Designing a minibinder for an NGO1945-like C-terminal domain

The starting design is a 70-residue helical minibinder that lies across the strands and neighbouring loops of its target, an NGO1945-like C-terminal domain-containing protein from Chromatiaceae. Structures and outcomes alike are computed, so each verdict on binding is a prediction rather than a measurement.

Target sequence: MIFSEAEAGPALADPNGDLLDGVPVVSPLAWNLSYRFPVHHISADFQPHAPDPEPTHLVVYRTRQERIAFLKINAVTQRLLVLLREQSHRSGRDLLNSIALELQHPRPAQLIEAGRSLLDDLRERQILLGTRRQ

Starting design: MTKKEIRDVIIEALQNPTDESIEKLDKVYEEHIMKQAKVLREEFGGYSMKDLLKSPEFRKLLSVIVILLQ

Co-folded model of the target and the binder:
Amino acid sequence: MIFSEAEAGPALADPNGDLLDGVPVVSPLAWNLSYRFPVHHISADFQPHAPDPEPTHLVVYRTRQERIAFLKINAVTQRLLVLLREQSHRSGRDLLNSIALELQHPRPAQLIEAGRSLLDDLRERQILLGTRRQ
Amino acid sequence: MTKKEIRDVIIEALQNPTDESIEKLDKVYEEHIMKQAKVLREEFGGYSMKDLLKSPEFRKLLSVIVILLQ
């Protein structure tokens, strides 16, 4: 897995920007996938009385070492990544406040602070590239 | 195997699923993809490649892998 790609295009993001105060940039080499249990697509035997499984959320991405990696994420992280792509002009703080409102979270400041750690982890993995350059 | 070889095996099976192309994909998936990702084993383990290729979700995963190997 050592192909040299022409990925050295213009810098998409400031890798050192504050992900809460700036506008986070999702890597074009990261993809969000969500699955429910795949039995309905593989088996001809459908059992309508079985409970629907919890969805699985997955990020498929290319690492700093140019390897393909897979990260299972929870529903909140999935929602954050969806919002980062759909509302790509909003700061990380604004998006996390929206999620806190959606969840009716009793302590939104705790969600924001946990969100900082999450955003930093996603940057370390190269799922986020940094903040939008002005 | 090189990135190109892995990518070509996936593309062939997606576009032309024959017994031969599916067998090659099954080997490549097992050796180069599933061993590196516990979550794929948990989510898609226990299914034959022929059955997995019927799943739109699995086909999407393979397409993403092809993109990321370019």
């Amino acid at each position: 897995m050592i192909f040299s790609e022409a990925e050295a295009g213009p810098a998409l993001a400031d890798p050192n920007g504050d992900l809460l105060d700036g506008v986070p940039v999702v890597s074009p080499l990261a993809w969000n996938l969500s699955y429910r249990f795949p039995v309905h697509h593989i088996s001809a035997d459908f059992q309508p009385h079985a409970p629907d499984p919890e969805p699985t959320h997955l990020v498929v991405y290319r690492t700093r070492q140019e390897r393909i990696a897979f990260l299972k994420i929870n529903a909140v992280t999935q929602r954050l990544l969806v919002l980062l792509r759909e509302q790509s002009h909003r700061s990380g703080r604004d998006l996390l406040n929206s999620i806190a409102l959606e969840l009716q979270h009793p302590r939104p400041a705790q969600l924001i602070e946990a969100g900082r750690s999450l955003l930093d982890d996603l940057r370390e993995r190269q799922i986020l590239l940094g903040t939008r350059r002005q | 195997m090189t990135k190109k070889e892995i990518r070509d095996v996936i593309i062939e099976a997606l576009q032309n699923p024959t017994d031969e192309s599916i067998e090659k994909l099954d080997k490549v998936y097992e050796e180069h993809i599933m061993k590196q990702a516990k979550v794929l084993r948990e989510e898609f383990g226990g299914y034959s490649m022929k059955d997995l290729l019927k799943s739109p979700e699995f086909r999407k995963l393979l397409s993403v892998i092809v993109i990321l190997l370019q």

In the binder's third helix, Val39 and Leu40 rest on target Phe70, Glu43 hydrogen-bonds to target Thr56, and Phe44 meets target Tyr35. The binder's last helix runs from target Tyr35 past Leu33 to Trp31, Val60 and Ile68. All replacements are made in the binder, each time starting from the best design so far.

Q: Does replacing threonine 2 with asparagine and glutamate 57 with leucine gain or lose predicted affinity for the target?

A: Neither; predicted affinity is about conserved, and the starting design stays. Position 2 has no steady contact either way, and Leu57 leans on target Tyr35 as the glutamate does. This suggests that the contact needs no negative charge.

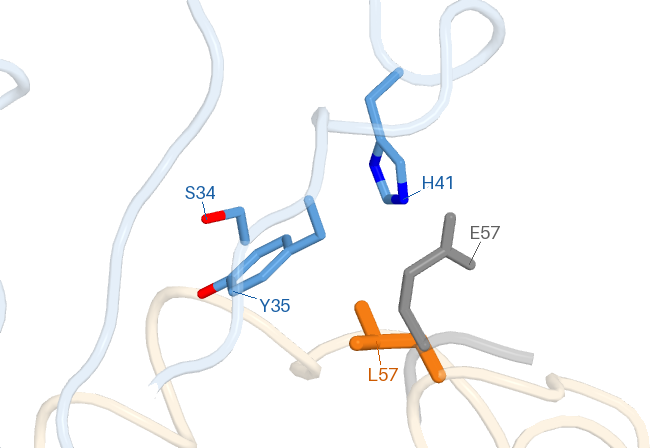
Glutamate 57 to leucine near target Ser34, Tyr35 and His41, with the old side chain gray, the new one orange and target residues blue. These views use one predicted model apiece and draw its polar contacts as dashes; the text counts only contacts that most of the models share.

Q: Is it an upgrade to change leucine 40 to valine, tyrosine 47 to valine, leucine 68 to tyrosine and leucine 69 to tyrosine?

A: No, a large predicted downgrade, with no reliable placement of the binder. Leu40 and Tyr47 ordinarily cover target Phe70 and Ile42, while Leu68 nestles among target Leu29, Trp31, Val60, Tyr61 and Ile68, which Leu69 also touches. The valines may leave gaps and the tyrosines may crowd the site.

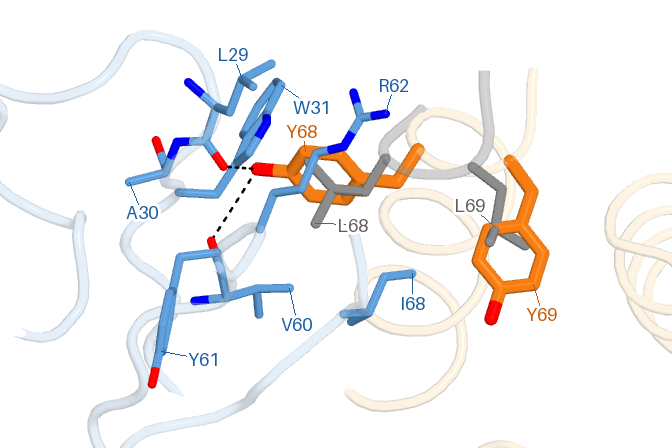
Leucine 68 to tyrosine and leucine 69 to tyrosine near target Trp31, Val60 and Ile68.

Q: Could you say whether glutamate 57 to aspartate is favourable for binding?

A: It is predicted to be neutral, and is not kept. The shorter acid still reaches target Tyr35 from the last helix, so the extra length seems dispensable.

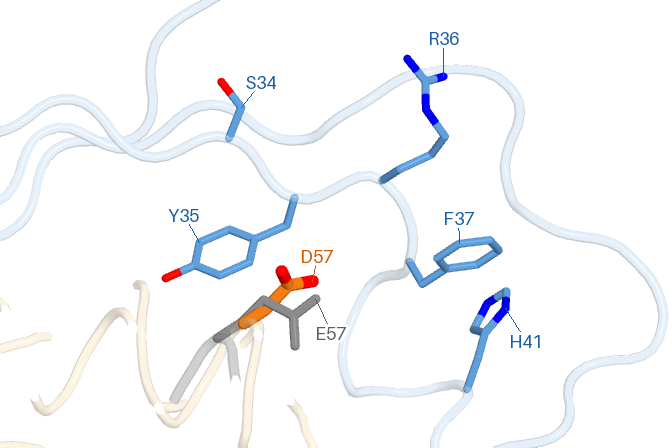
Glutamate 57 to aspartate near target Tyr35 and Arg36.

Q: Do aspartate 51 to asparagine, lysine 54 to leucine, isoleucine 65 to glutamine and isoleucine 67 to valine improve or worsen binding?

A: They greatly worsen predicted binding, leaving the binder's position uncertain. Positions 51 and 54 have no steady contact beforehand, but Ile65 lies against target Phe70 and Ile67 against target Trp31. A polar amide and a shorter side chain probably cover those rings less well.

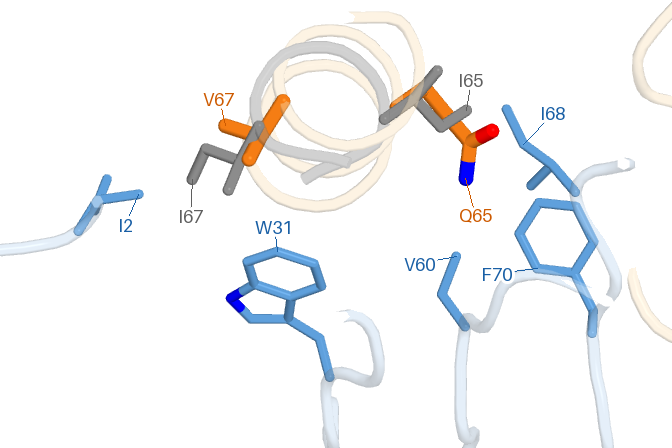
Isoleucine 65 to glutamine and isoleucine 67 to valine near target Trp31 and Phe70.

Q: Do lysine 3 to glutamine, lysine 4 to leucine, leucine 52 to phenylalanine and lysine 60 to methionine improve recognition of the target?

A: No, predicted recognition worsens, and no dependable arrangement emerges. Of the original residues, Lys3 grazes target Glu66, Lys60 rests on target Leu33, and the others have no steady partner. Losing the positive charge near Glu66 might matter, but the cause cannot be singled out.

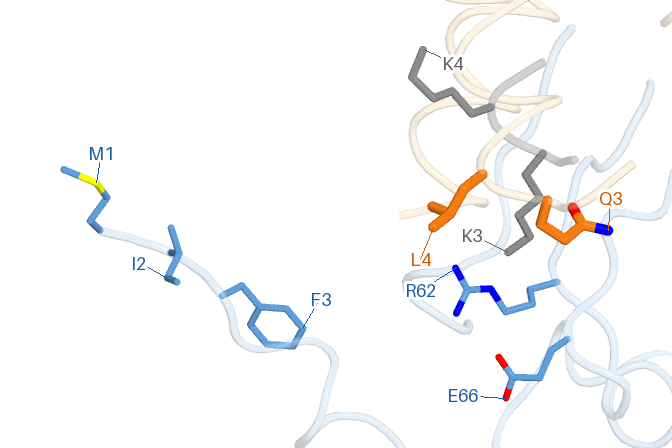
Lysine 3 to glutamine and lysine 4 to leucine near target Arg62 and Glu66.

Q: What consequence do glutamate 43 to phenylalanine and leucine 52 to phenylalanine have for binding?

A: Predicted binding becomes weaker. Phe43 touches target Phe37, Thr56 and Lys72 but cannot make the glutamate's hydrogen bond to Thr56, while position 52 stays out of steady contact. Broader packing may be poor compensation for a polar group here.

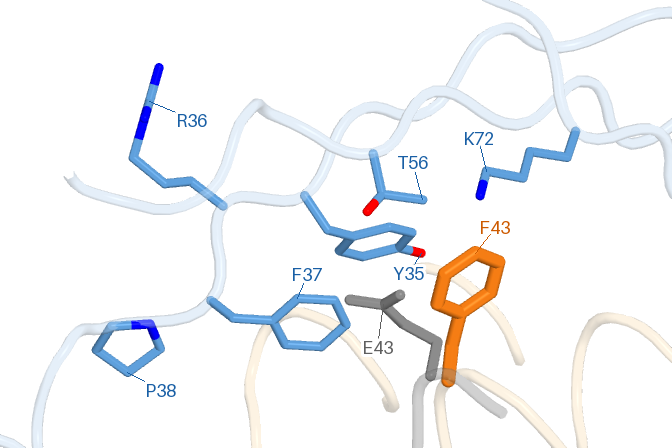
Glutamate 43 to phenylalanine near target Phe37, Thr56 and Lys72.

Q: Does the design gain or lose affinity with phenylalanine 44 to glutamine, aspartate 51 to lysine, isoleucine 65 to leucine and glutamine 70 to asparagine?

A: It loses much of its predicted affinity, and how it sits becomes unclear. Gln44 removes an aromatic partner of target Tyr35, and Leu65 reshapes a side chain that meets target Phe70. Either could be costly, whereas the original Gln70 only brushes target Arg62 and Asp51 has no steady contact.

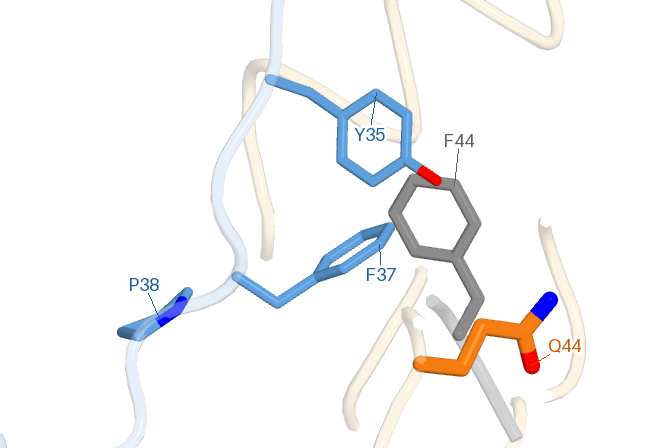
Phenylalanine 44 to glutamine near target Tyr35, Phe37 and Pro38.

Q: Are lysine 3 to isoleucine, lysine 4 to tyrosine, leucine 40 to glutamate and leucine 68 to threonine an upgrade?

A: No, a steep predicted downgrade, without a trustworthy bound structure. Besides removing two lysines from the first helix, this puts a charge where Leu40 meets target Phe70, and a small polar residue in Leu68's hydrophobic nest. Both plausibly weaken the packing.

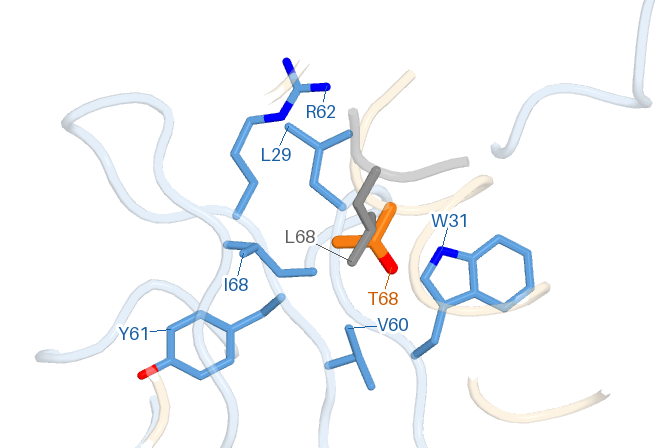
Leucine 68 to threonine among target Leu29, Trp31, Val60 and Ile68.

Q: Are leucine 69 to phenylalanine and glutamine 70 to arginine favourable for binding?

A: No, they are predicted to be unfavourable. Phe69 keeps the contact with target Ile68, Arg70 makes a backbone hydrogen bond to target Arg62, and binder Leu52 picks up target Phe37. These contacts do not explain the loss, though repulsion between the arginines is possible.

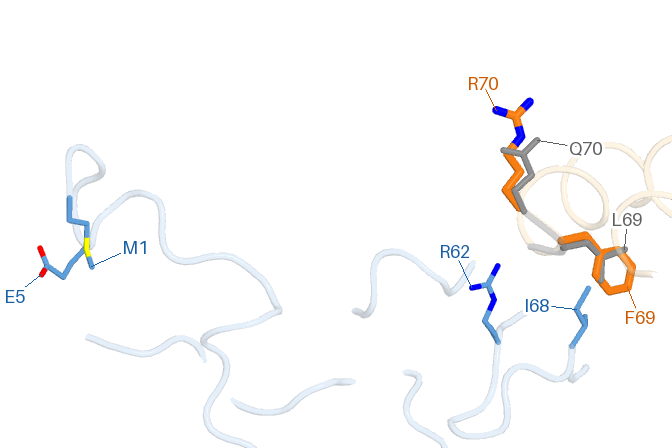
Leucine 69 to phenylalanine and glutamine 70 to arginine near target Arg62 and Ile68.

Q: Can you tell whether lysine 3 to glutamine, phenylalanine 44 to threonine, leucine 68 to glutamate and leucine 69 to glutamate improve or worsen binding?

A: They sharply worsen predicted binding, and the binder cannot be placed with assurance. Thr44 offers target Tyr35 no ring, and two acids replace the leucines around target Ile68. Burying charges against hydrophobic groups is generally expensive, which may contribute here.

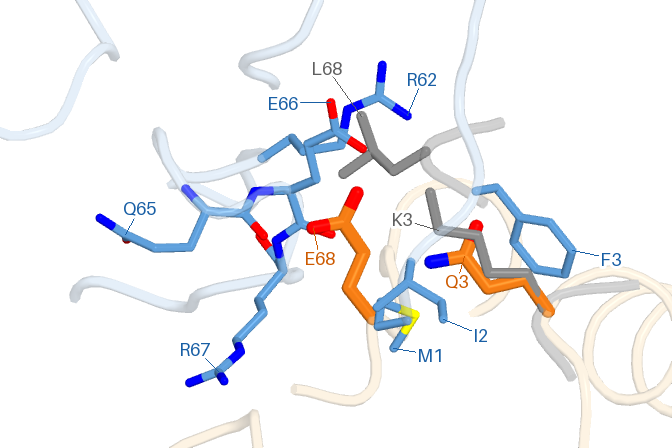
Leucine 68 to glutamate and lysine 3 to glutamine, overlaid on the earlier design's pose near target Arg62 and Glu66.

Q: Do lysine 54 to methionine, proline 56 to leucine, phenylalanine 58 to tyrosine and leucine 68 to phenylalanine confer improved recognition?

A: No, predicted recognition declines. Positions 54 and 56 remain without steady contacts, and Tyr58 only skims target Tyr35 and Phe37. Phe68 keeps most of the leucine's partners but loses target Trp31. Despite some new contacts elsewhere, binder Ile67 also leaves Trp31 and Lys60 leaves target Leu33, so the larger ring may be displacing the last helix.

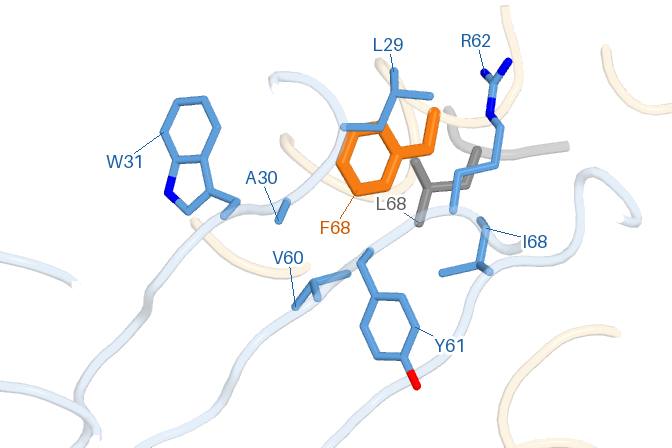
Leucine 68 to phenylalanine among target Leu29, Trp31, Val60 and Ile68.

Q: What do lysine 4 to leucine and leucine 61 to lysine do to binding?

A: Predicted binding becomes far weaker, with no settled position on the target. Lys4 has no steady contact to lose, whereas Leu61 sits against target Leu33. A charge in that hydrophobic spot is the likelier cause, although it is not tested alone.

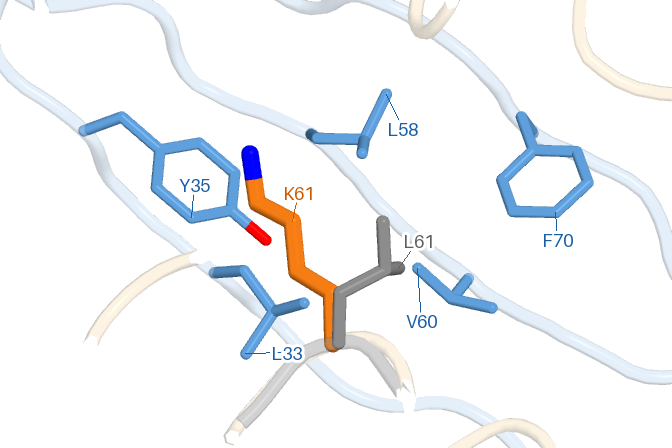
Leucine 61 to lysine, overlaid on the earlier design's pose near target Leu33 and Phe70.

Q: Is affinity gained or lost with aspartate 51 to glycine, proline 56 to phenylalanine, leucine 61 to asparagine and leucine 68 to phenylalanine?

A: Predicted affinity falls heavily, and the bound arrangement is in doubt. Asn61 offers target Leu33 a polar group, and Phe68 again enlarges a closely surrounded side chain. Positions 51 and 56 have no steady contacts beforehand, but replacing them could disturb the binder's own fold.

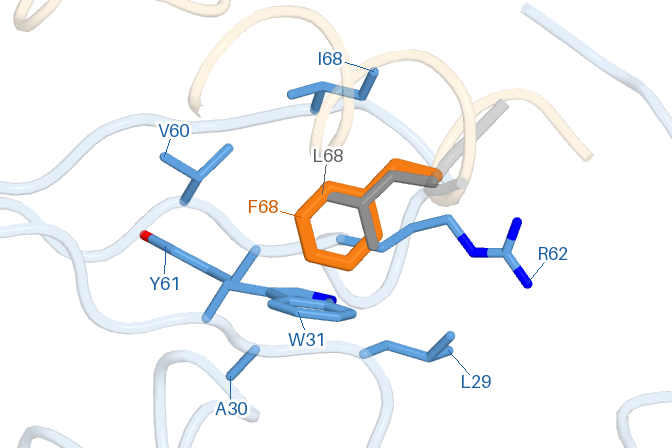
Leucine 68 to phenylalanine, overlaid on the earlier design's pose near target Trp31, Val60 and Ile68.

Q: Are glutamate 30 to arginine and glutamate 57 to aspartate an upgrade?

A: Yes, a predicted upgrade, and both are carried forward in the best design so far. Asp57 still rests on target Tyr35, and binder Val64 now reaches target Leu33. Since Asp57 alone is neutral, the difference points to Arg30 or the pairing. Position 30, in the second helix, has no steady target contact before or after, so any effect is presumably indirect.

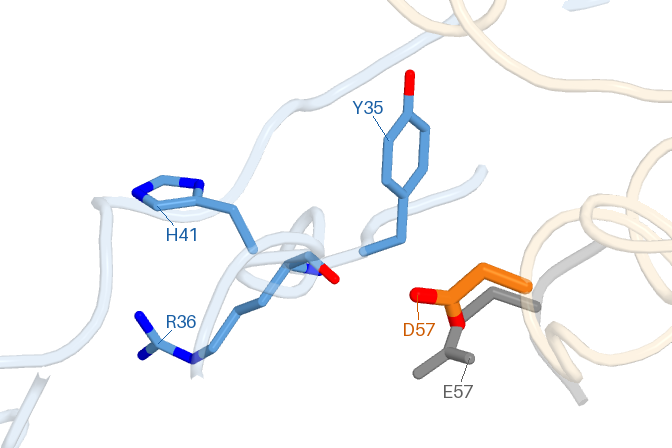
Glutamate 57 to aspartate near target Tyr35, Arg36 and His41.

Q: Could you say whether glutamine 36 to aspartate is favourable for binding?

A: Yes, it is predicted to be favourable, and it joins the best design so far. Gln36, in the second helix, grazes target Arg67, while Asp36 has no steady contact. Binder Ile33 and Leu61 also lose touch with target Phe70, and Val64 with target Leu33. The contacts do not account for the gain, though longer-range attraction to Arg67 is conceivable.

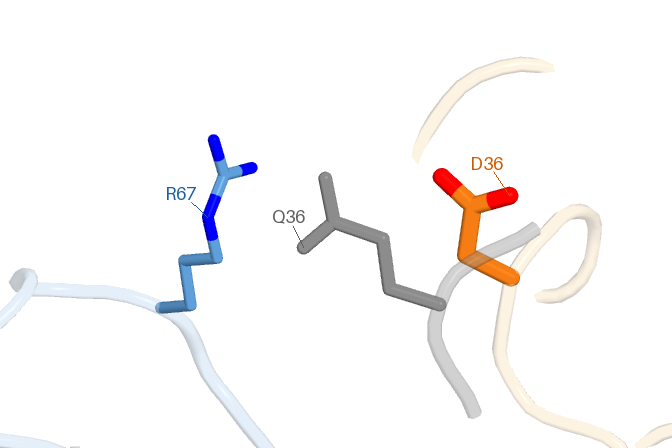
Glutamine 36 to aspartate near target Arg67.

Q: Does aspartate 57 to arginine improve or worsen binding?

A: It greatly worsens predicted binding. Arg57 keeps the contact with target Tyr35 and even adds a hydrogen bond to the backbone of target Ser34. Because glutamate, aspartate and leucine are all tolerated, the trouble may be arginine's length, or its positive charge near target Arg36.

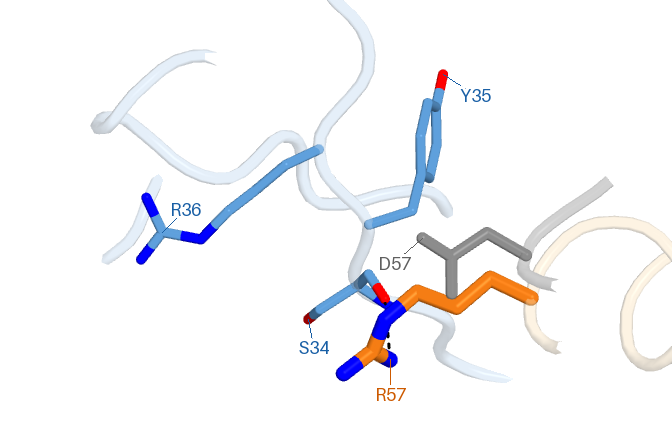
Aspartate 57 to arginine near target Ser34, Tyr35 and Arg36.

Q: Do leucine 40 to alanine, glutamate 43 to asparagine, lysine 60 to valine and glutamine 70 to arginine improve recognition?

A: No, predicted recognition is much worse. Ala40 no longer reaches target Phe70, although binder Ile33 regains it. In the best design so far, Glu43 hydrogen-bonds to target Tyr35 and forms a salt bridge with target Lys72; Asn43 merely brushes them. Val60 hardly meets target Leu33, and Arg70 loses the backbone hydrogen bond that Gln70 now makes to target Arg62. The losses probably add up.

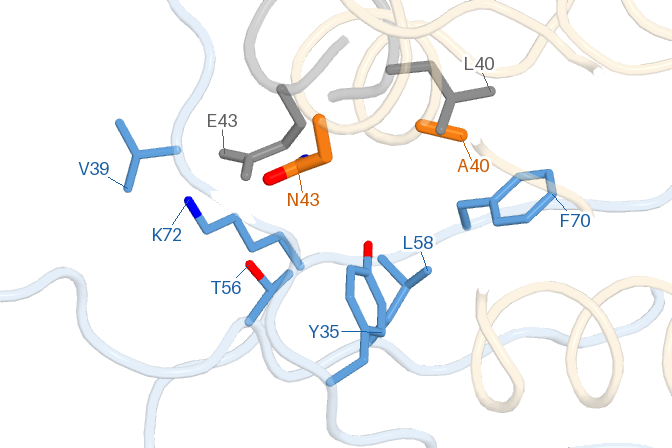
Glutamate 43 to asparagine and leucine 40 to alanine near target Tyr35, Phe70 and Lys72.

Q: What consequence do lysine 54 to proline, aspartate 57 to serine, leucine 61 to alanine and leucine 69 to valine have for binding?

A: Predicted binding becomes much weaker, with no convincing fit. Three side chains shrink where they had met target Tyr35, Leu33 and Ile68, which probably thins the packing. Proline may also distort the fourth helix.

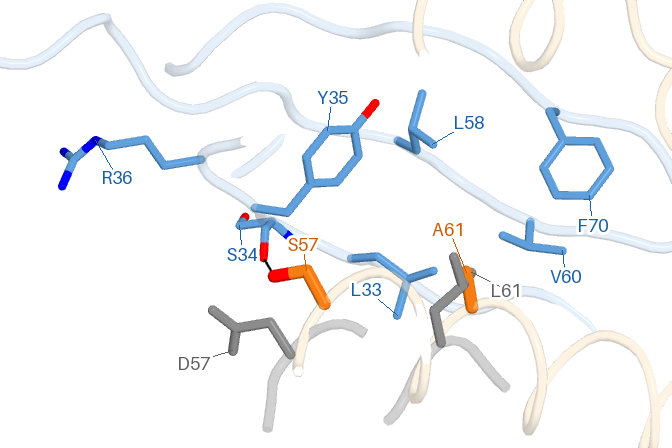
Aspartate 57 to serine and leucine 61 to alanine near target Leu33, Tyr35 and Phe70.

Q: Does the design gain or lose affinity with valine 9 to isoleucine, glutamine 15 to lysine, alanine 37 to serine and valine 66 to alanine?

A: It gains predicted affinity, and all four replacements are kept. Ser37, in a loop, rests on target Phe70 as the alanine does, and the other three positions have no steady contact before or after. Binder Leu61 regains Phe70, perhaps through a subtle shift of the helices, but no single replacement can be credited.

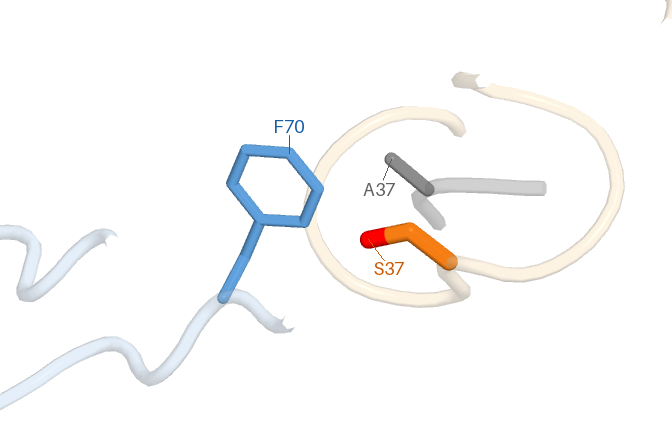
Alanine 37 to serine beside target Phe70.

That design is the best overall, with a confidently modelled interface and far better predicted binding than the start. It carries Ile9, Lys15, Arg30, Asp36, Ser37, Asp57 and Ala66.

Final design: MTKKEIRDIIIEALKNPTDESIEKLDKVYREHIMKDSKVLREEFGGYSMKDLLKSPDFRKLLSVIAILLQ

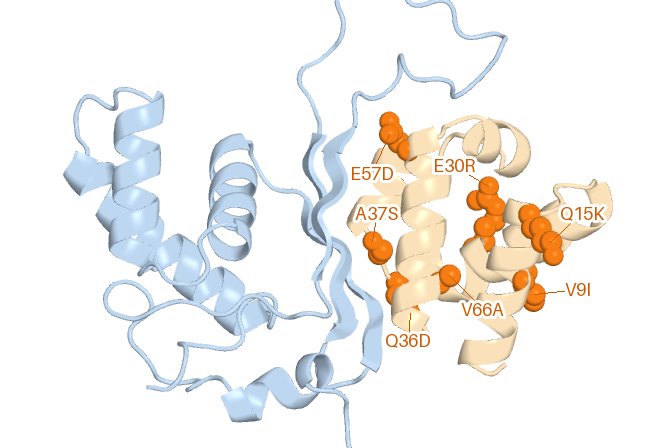
The whole final complex, with the target pale blue, the binder pale orange and side chains that differ from the start as orange spheres.

For this target, the predictions favour a continuous hydrophobic face on the binder. Leu68 fills the site around target Trp31, Val60 and Ile68, supported by Val64, Ile67 and Leu69. Val39, Leu40, Leu61 and Ile65 cover target Phe70, with Leu61 and Lys60 on target Leu33. The aromatic Phe44 and Tyr47 meet target Tyr35, Phe37 and Ile42.

Around that face, the predictions favour acidic Glu43 for target Tyr35 and Lys72, basic Lys3 for target Glu66, and Gln70 for a backbone hydrogen bond to target Arg62. Position 57 accepts an acid or leucine, but arginine is best avoided. Designs that shrink the hydrophobic side chains, make them polar or put aromatic rings at 68 or 69 all fare worse, though that evidence comes from grouped replacements. The predicted gains come from leaving this face intact and adjusting positions at its edge or away from it.